The starting design was a nanobody modelled against a DUF2188 domain-containing protein, with all three CDR loops resting on a target helix and the neighbouring strands.

Target sequence: MTNKRVVQQRDDGDWEVRKPGSDRASSVTPTQAEGIDRARDILANDGGGELQVRGKNGQIRAQDTIAPGNDPRSSKG

Starting nanobody: QLQLVESGGGLVQAGGSMRLSCAASRNIFLIFMGWHRQAPGKQRELVAKIIFDDADYADSVKGRFTISRDNTKNTVYLQMNSLKVEDTAVYYCAAGKTINRWSYWGQGTQVTVSS

Co-folded model of the target and the binder:
């Protein structure tokens, strides 16, 4: 099972964080920046995985590997 | 770790233009990048921020400043047009993995706008 989230713009202009193959978005946000922030947090809490971001114009694709939720922020520093 | 180095600051006449550059030591694709400024005797304030396609600006600079990035050079730019004396400040490049949380800072570059 590949843990992955895609950040992409919805038809209404909001942004969604979606696990591929899921019927529902994991989160919906008003901006791409918030969507990316939320997707990173979801993946970190979910044991790490791949974050993919699609741009407003559909031409730009970025991908990053997110570490499991052992980051210093979650462990009080 | 991420290191940030600003360049491009200096002296400019009011109404003029200037471009600041911030070179990052590694890939910034999914890193929040921002420009902050601090005028003498004032608190440091966010001027502009960008991640991927999403840019946002302080009201005081909207329409005059443009943040952009060149991912092939790991560099973020601040294009400043229609400069005013009140834009005089040290400008800092900043970065973080969390929205509005700036963990990495450059040394700053002075921008002085003369009337």
């Amino acid at each position: 099972m590949t843990n992955k989230r895609v950040v992409q713009q919805r038809d209404d202009g909001d942004w969604e964080v979606r696990k591929p193959g899921s019927d529902r978005a994991s989160s919906v946000t008003p901006t791409q920046a918030e969507g990316i922030d939320r997707a990173r947090d979801i993946l970190a809490n979910d044991g790490g995985g791949e974050l993919q971001v699609r741009g407003k114009n559909g031409q730009i694709r970025a991908q990053d590997t997110i570490a499991p939720g052992n980051d210093p922020r979650s462990s009080k520093g | 770790q991420l290191q940030l180095v600003e360049s491009g600051g200096g002296l400019v006449q009011a109404g003029g233009s200037m471009r600041l550059s911030c070179a990052a030591s590694r890939n910034i694709f999914l890193i929040f990048m921002g420009w902050h400024r601090q005028a003498p005797g004032k608190q440091r304030e966010l001027v502009a921020k960008i991640i991927f396609d999403d840019a946002d600006y302080a009201d005081s600079v909207k329409g005059r400043f443009t943040i952009s990035r060149d991912n092939t050079k790991n560099t973020v730019y601040l294009q400043m047009n229609s400069l005013k004396v009140e834009d005089t400040a040290v400008y800092y490049c900043a970065a973080g993995k969390t929205i509005n949380r700036w963990s990495y800072w450059g040394q700053g570059t002075q921008v002085t706008v003369s009337s």

Residues are numbered sequentially along each chain, not by an antibody scheme. In CDR1, Phe29 and Leu30 lay against the target's strands and Phe32 against its helix. In CDR2, Ile51, Asp53 and Asp54 met the start of the helix, while Phe52 bridged helix and strands. Ile99 of CDR3 also sat on the helix.

All structures and binding outcomes here were predicted by computer, and none was measured experimentally. Each mutant was made from the best design so far, the incumbent, and compared with it.

## Mutant 1: I51F

Ile51 in CDR2, which packed against target Ala33 and Ile36, became phenylalanine. Predicted affinity was much lower, and the starting design stayed. The mutant had no reliable pose, so one can only infer that the ring fitted poorly against the helix.

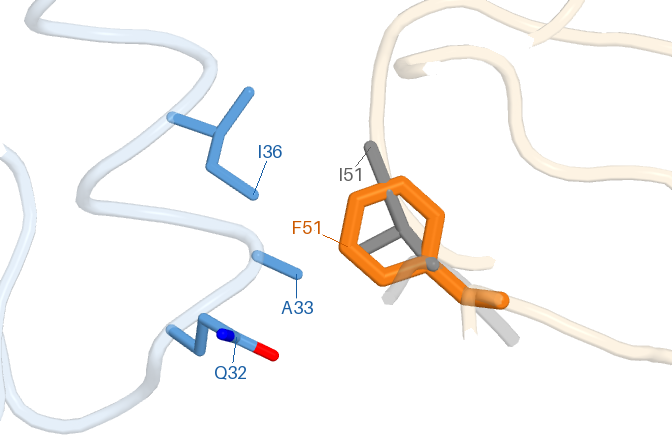
I51F beside target Gln32, Ala33 and Ile36, with the old side chain gray, the new one orange and target residues blue. The close-ups each come from a single predicted structure, whose polar contacts are dashed; the text goes by what most predictions agree on, which may be fewer bonds.

## Mutant 2: F32Y and R101E

Phe32, which touched target Ala33 and Asp37, gained a hydroxyl, and Arg101 in CDR3, which had no stable partner, became glutamate. The pair was predicted to weaken binding greatly and was dropped. No convincing complex emerged. Either the hydroxyl or a negative charge near an acidic helix could have been responsible.

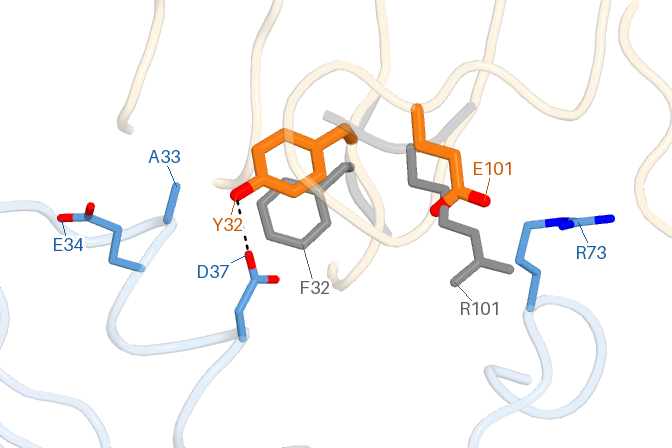
F32Y and R101E with target Ala33, Glu34, Asp37 and Arg73.

## Mutant 3: I99K

Lysine replaced Ile99, which lay across target Ala33, Glu34 and Asp37 and made a backbone hydrogen bond to Asp37. Predicted affinity fell sharply, so isoleucine stayed. The nanobody could not be placed with confidence. Despite the nearby acids, a positive charge apparently could not substitute for branched, nonpolar packing.

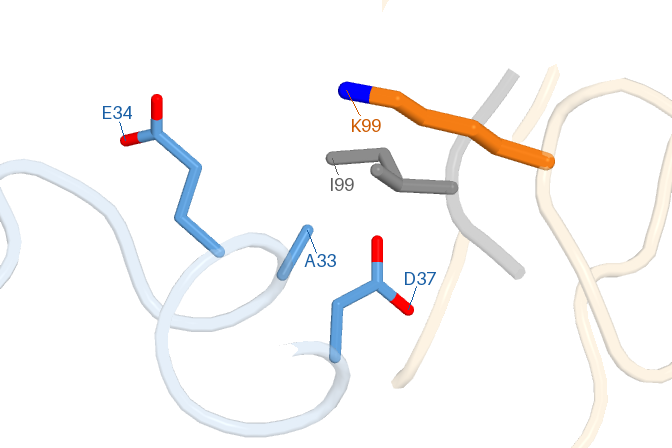
I99K with target Ala33, Glu34 and Asp37.

## Mutant 4: R101W

Arg101, without a lasting target contact, was changed to tryptophan. Predicted affinity was essentially unchanged, and the incumbent stood. The tryptophan found no steady partner either, which probably explains the indifference.

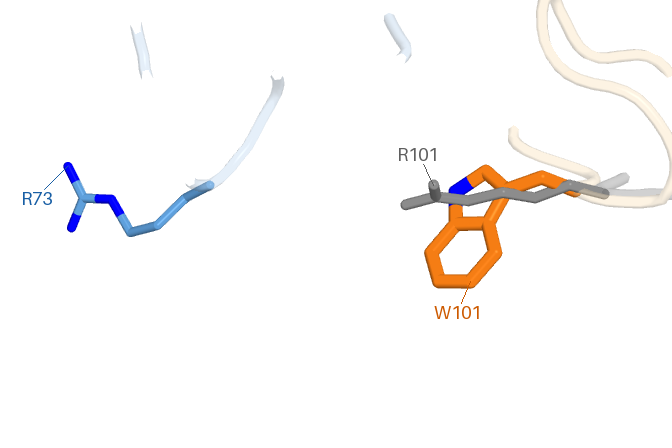
R101W with target Arg73.

## Mutant 5: F52L and K97V

Leucine replaced Phe52, which contacted target Gln32, Val53, Gly55, Arg61 and Ala62. In CDR3, valine replaced Lys97, which only grazed target Asp37 and Arg40. Together they were predicted to strengthen binding, and this mutant became the incumbent.

Leu52 exchanged target Gly55 for Ile36, while Val97 packed against target Arg40 and formed a backbone hydrogen bond to it. Binder Leu30 traded target Asp64 for Ile36, and binder Asp53 took over some contact with target Gln32 from its neighbour Asp54. Better nonpolar packing or the removal of a positive charge near Arg40 may have helped, but neither mutation was tested alone.

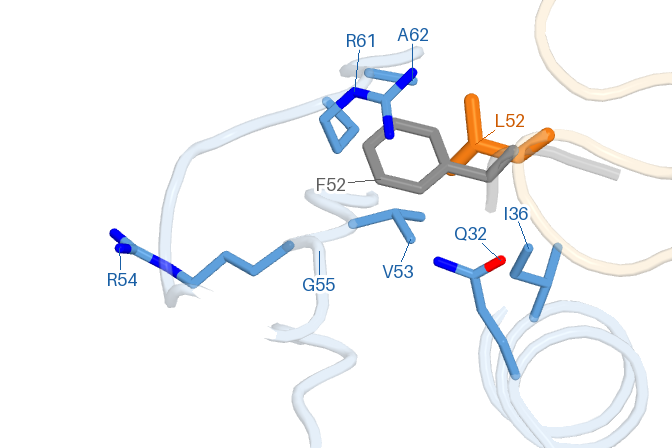
F52L with target Gln32, Ile36, Val53, Gly55, Arg61 and Ala62.

## Mutant 6: T98Y

Thr98 in CDR3, which just brushed target Asp37, became tyrosine. Predicted affinity rose, and the mutation was carried forward. Tyr98 packed against target Arg40, Asp41 and Arg73, although binder Ile99 lost touch with target Glu34. The broad ring probably covered surface that threonine was too short to reach.

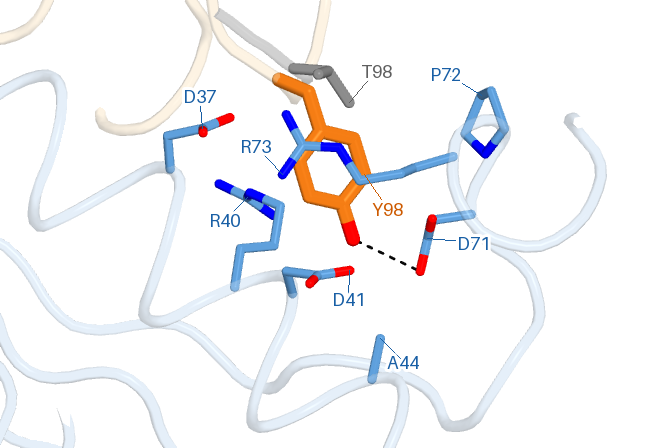
T98Y with target Asp37, Arg40, Asp41, Pro72 and Arg73.

## Mutant 7: F32W

Phe32, then resting on target Ala33, was enlarged to tryptophan. The mutant had far lower predicted affinity and was set aside. Trp32 kept that contact and added a hydrogen bond to target Asp37, but binder Asp54 lost its bond to the backbone of target Gln32. The larger ring may have nudged CDR2 out of place.

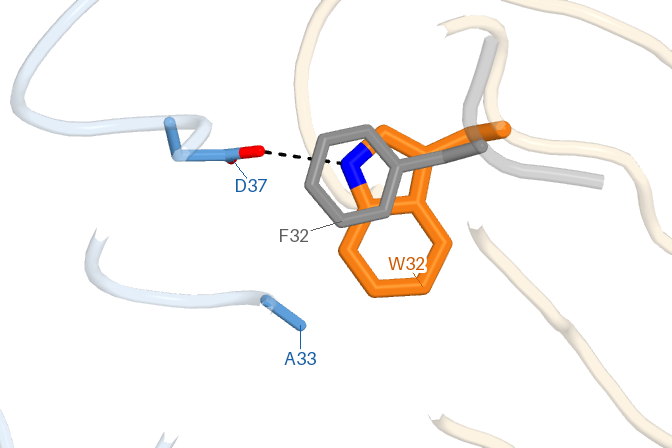
F32W with target Ala33 and Asp37.

## Mutant 8: I51L

Ile51, seated on target Ala33 and Ile36, was swapped for its isomer leucine. This was predicted to weaken binding severely, and isoleucine was retained. The leucine touched the same two residues. Elsewhere, binder Leu30 lost target Leu51, binder Leu52 lost target Val53, and binder Phe29 regained target Ala62. Moving the branch point may have disturbed packing on the strands.

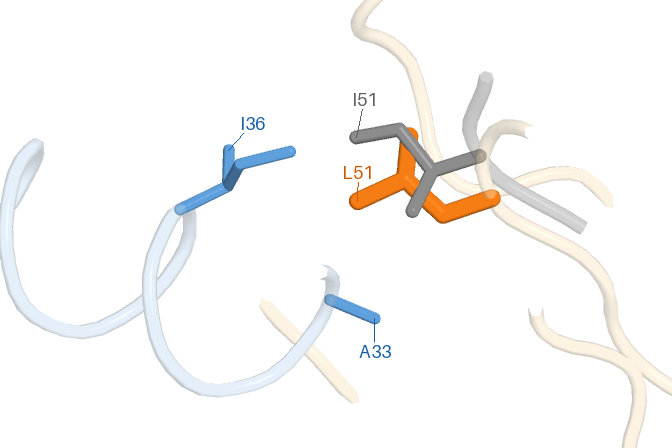
I51L with target Ala33 and Ile36.

## Mutant 9: D54F

Phenylalanine replaced Asp54, which hydrogen-bonded to the backbone of target Gln32 and Ala33 and leaned on Ala33. Predicted affinity hardly moved, so the incumbent remained. Phe54 gave up the hydrogen bonds and lay against target Thr31 and Ala33. Aspartate suits the exposed amides at the start of a helix, but ring packing seemingly compensated.

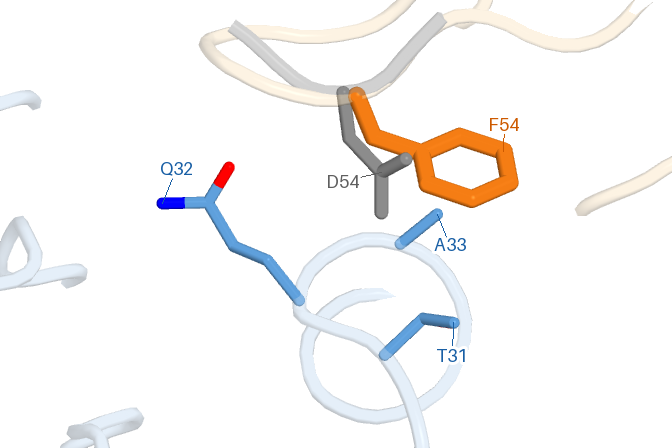
D54F with target Thr31, Gln32 and Ala33.

## Mutant 10: L30G and I99M

Leu30, nestled among target Ile36, Leu51, Val53 and Ala62 with a backbone hydrogen bond to Arg40, became glycine. Binder Ile99, on target Ala33 and Asp37, became methionine. Predicted affinity dropped steeply, and both mutations were discarded. There was no dependable pose. Emptying a hydrophobic patch is a plausible cause, though the methionine may have contributed.

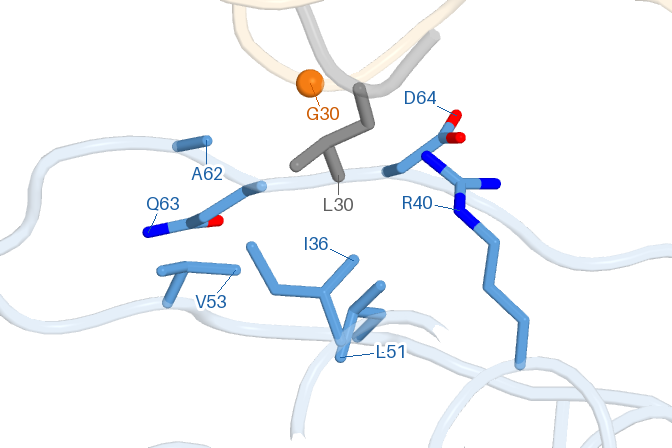
L30G with target Ile36, Arg40, Leu51, Val53 and Ala62.

## Mutant 11: I99V

Ile99, touching target Ala33 and Asp37, was shortened by one carbon to valine. Binding was predicted to be much weaker, leaving the incumbent in place. Val99 kept the packing and backbone hydrogen bond at Asp37 but no longer reached Ala33, which suggests that this small nonpolar contact mattered.

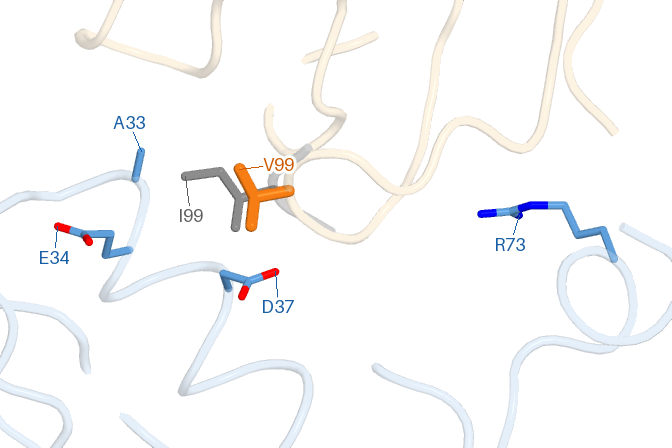
I99V with target Ala33, Glu34, Asp37 and Arg73.

## Mutant 12: F29L

Phe29 in CDR1, which had no consistent target contact in the incumbent, became leucine. Predicted affinity was higher, making this the new incumbent. Leu29 settled on target Ala62, and in CDR3, Tyr98 gained packing with target Pro72 and binder Arg101 with target Arg73. The smaller residue may have let the whole nanobody seat more closely.

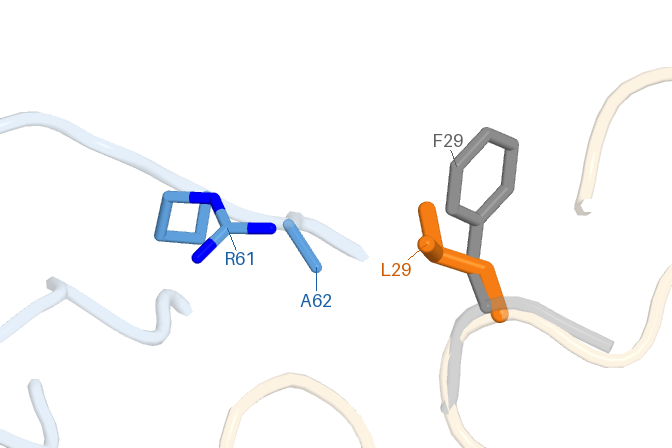
F29L with target Arg61 and Ala62.

## Mutant 13: L30F

Phenylalanine replaced Leu30 on the patch formed by target Ile36, Leu51, Val53 and Ala62. The mutation lowered predicted affinity and was not kept. Phe30 preserved the backbone hydrogen bond to target Arg40 but lost Ile36 and reached Gln63 and Asp64. Binder Asp54 also gained a backbone bond to target Gln32. The ring seemed to spill from the nonpolar patch onto more polar surface.

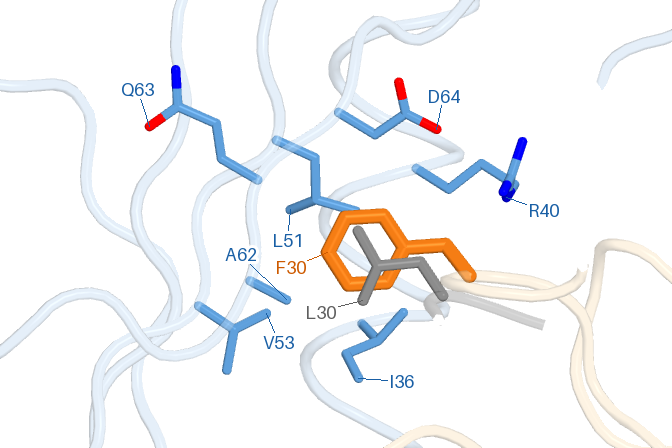
L30F with target Ile36, Leu51, Val53, Ala62, Gln63 and Asp64.

## Mutant 14: F32V

Phe32, lying against target Ala33 and Asp37, was reduced to valine. Predicted affinity was far lower, and phenylalanine stayed. Val32 made no lasting contact. Binder Leu30 slid from target Ile36 and Val53 toward Asp64, and binder Val97 lost its bond to target Arg40. The ring probably helped position the surrounding loops as well as touching the helix.

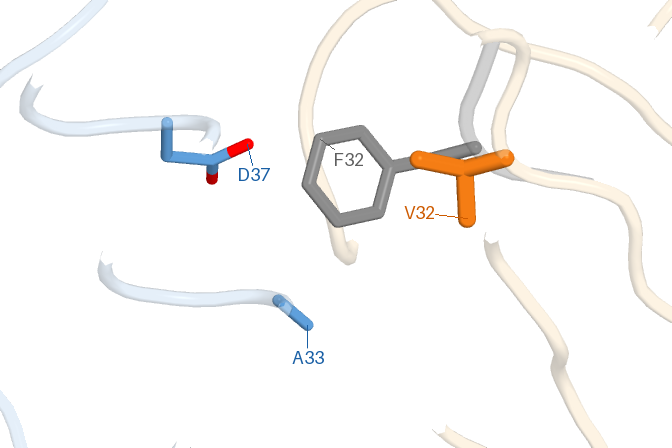
F32V with target Ala33 and Asp37.

## Mutant 15: Y98N

Tyr98, which covered target Arg40, Asp41, Pro72 and Arg73, became asparagine. The change was predicted to weaken binding and was rejected. Asn98 hydrogen-bonded to target Asp37 and Asp41, but the ring's packing vanished, as did that of binder Arg101 on target Arg73. Surface hydrogen bonds compete with water and likely could not repay the loss.

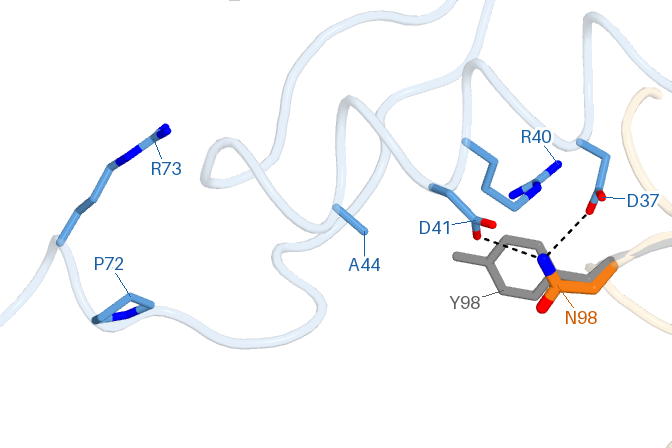
Y98N with target Asp37, Arg40, Asp41, Pro72 and Arg73.

## Mutant 16: F32Y and R101K

Tyrosine replaced Phe32 over target Ala33 and Asp37. Lysine replaced binder Arg101, which by now packed against target Arg73 and hydrogen-bonded to its backbone. A large fall in predicted affinity left the incumbent unchanged.

Tyr32 bonded to Asp37 and the Ala33 backbone, while Lys101 had no steady partner. Binder Leu30 lost target Ile36, binder Ile99 lost target Ala33, and binder Asp54 lost its bond to target Gln32. Accommodating the hydroxyl may have loosened the interface, but its effect cannot be separated from the lysine's.

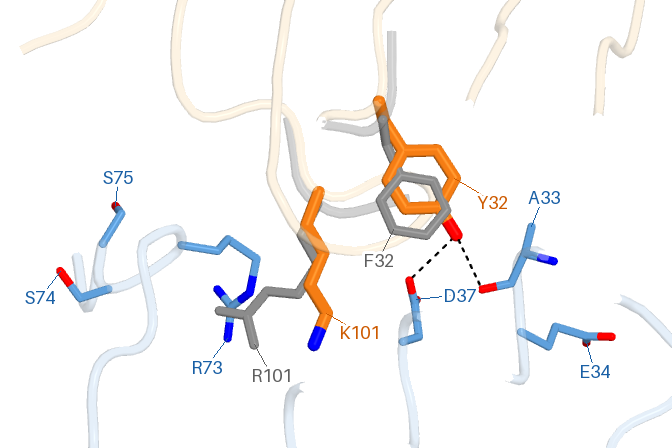
F32Y and R101K with target Ala33, Asp37 and Arg73.

## Mutant 17: F32Y and Y98S

Phe32, on target Ala33 and Asp37, became tyrosine, while binder Tyr98, on target Arg40, Asp41, Pro72 and Arg73, became serine. Predicted affinity was much lower, and neither mutation was adopted. With no trustworthy pose, the cause was uncertain, though both the added hydroxyl and the missing ring could have been costly.

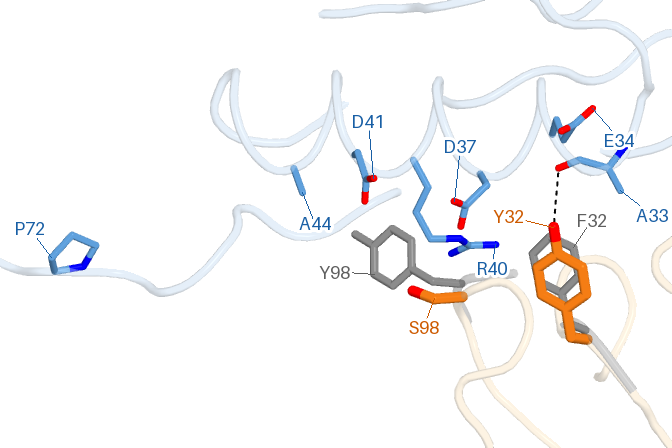
F32Y and Y98S with target Ala33, Asp37, Arg40, Asp41 and Pro72.

## Mutant 18: L30N and Y98E

Asparagine replaced Leu30 on the target's hydrophobic patch, and glutamate replaced binder Tyr98 beside target Arg40, Asp41, Pro72 and Arg73. The combination was predicted to weaken binding drastically and was dropped. No reliable binding arrangement was found. A polar amide probably suited the patch poorly, and the glutamate may have been repelled by Asp41 despite the arginines.

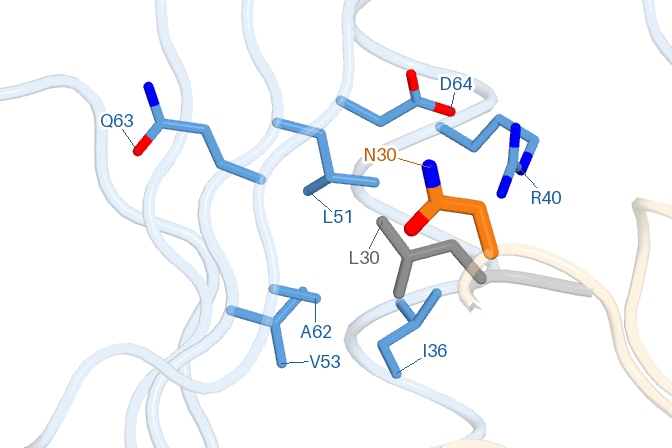
L30N, laid onto the incumbent's pose, with target Ile36, Leu51, Val53 and Ala62.

## Mutant 19: V97A

Val97, which touched target Arg40 and made a backbone hydrogen bond to it, was trimmed to alanine. Predicted affinity was about the same, and valine was kept. Ala97 preserved both interactions, suggesting that they needed little side chain.

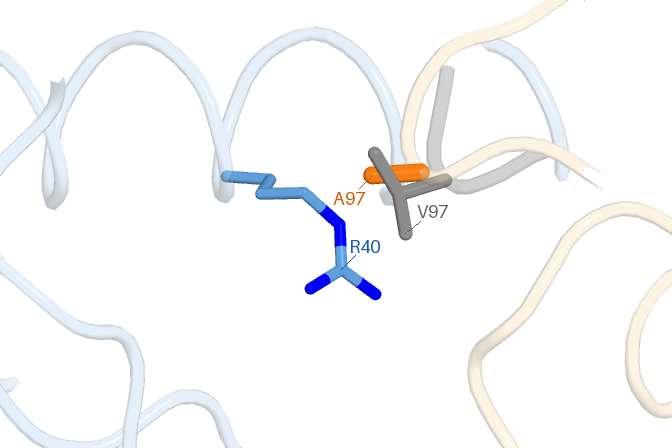
V97A with target Arg40.

## What the target wants

The best design carried F29L, F52L, K97V and T98Y. Its predicted affinity was far higher than that of the start, and its interface was modelled with confidence.

Final nanobody: QLQLVESGGGLVQAGGSMRLSCAASRNILLIFMGWHRQAPGKQRELVAKIILDDADYADSVKGRFTISRDNTKNTVYLQMNSLKVEDTAVYYCAAGVYINRWSYWGQGTQVTVSS

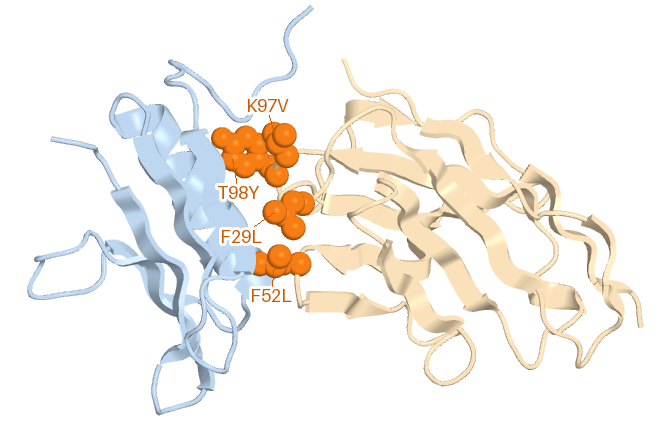
The final complex, with the target pale blue, the nanobody pale orange and side chains that differ from the start as orange spheres.

The predictions favored closely fitted nonpolar side chains. Binder Leu30 and Leu52 shared the patch around target Ile36, Val53 and Ala62, with binder Leu29 at its edge, although the benefit of Leu52 was never separated from that of Val97. Around target Ala33, the preferred binder residues were phenylalanine at 32 and isoleucine at 51 and 99, and even close relatives fared much worse. At binder position 98, a tyrosine spanning target Arg40, Asp41, Pro72 and Arg73 did better than a small polar residue.

Polar contacts bordered this core. Binder Asp53 hydrogen-bonded to target Gln32 and formed a salt bridge with Arg61, but was never varied. Binder position 54 accepted aspartate or phenylalanine, and 97 valine or alanine. Position 101 tolerated tryptophan, though only tested before its arginine engaged target Arg73.

The predictions argued against resizing or reshaping the binder's side chains at 30, 32, 51 and 99, placing a charge at 99, or giving up packing for extra hydrogen bonds.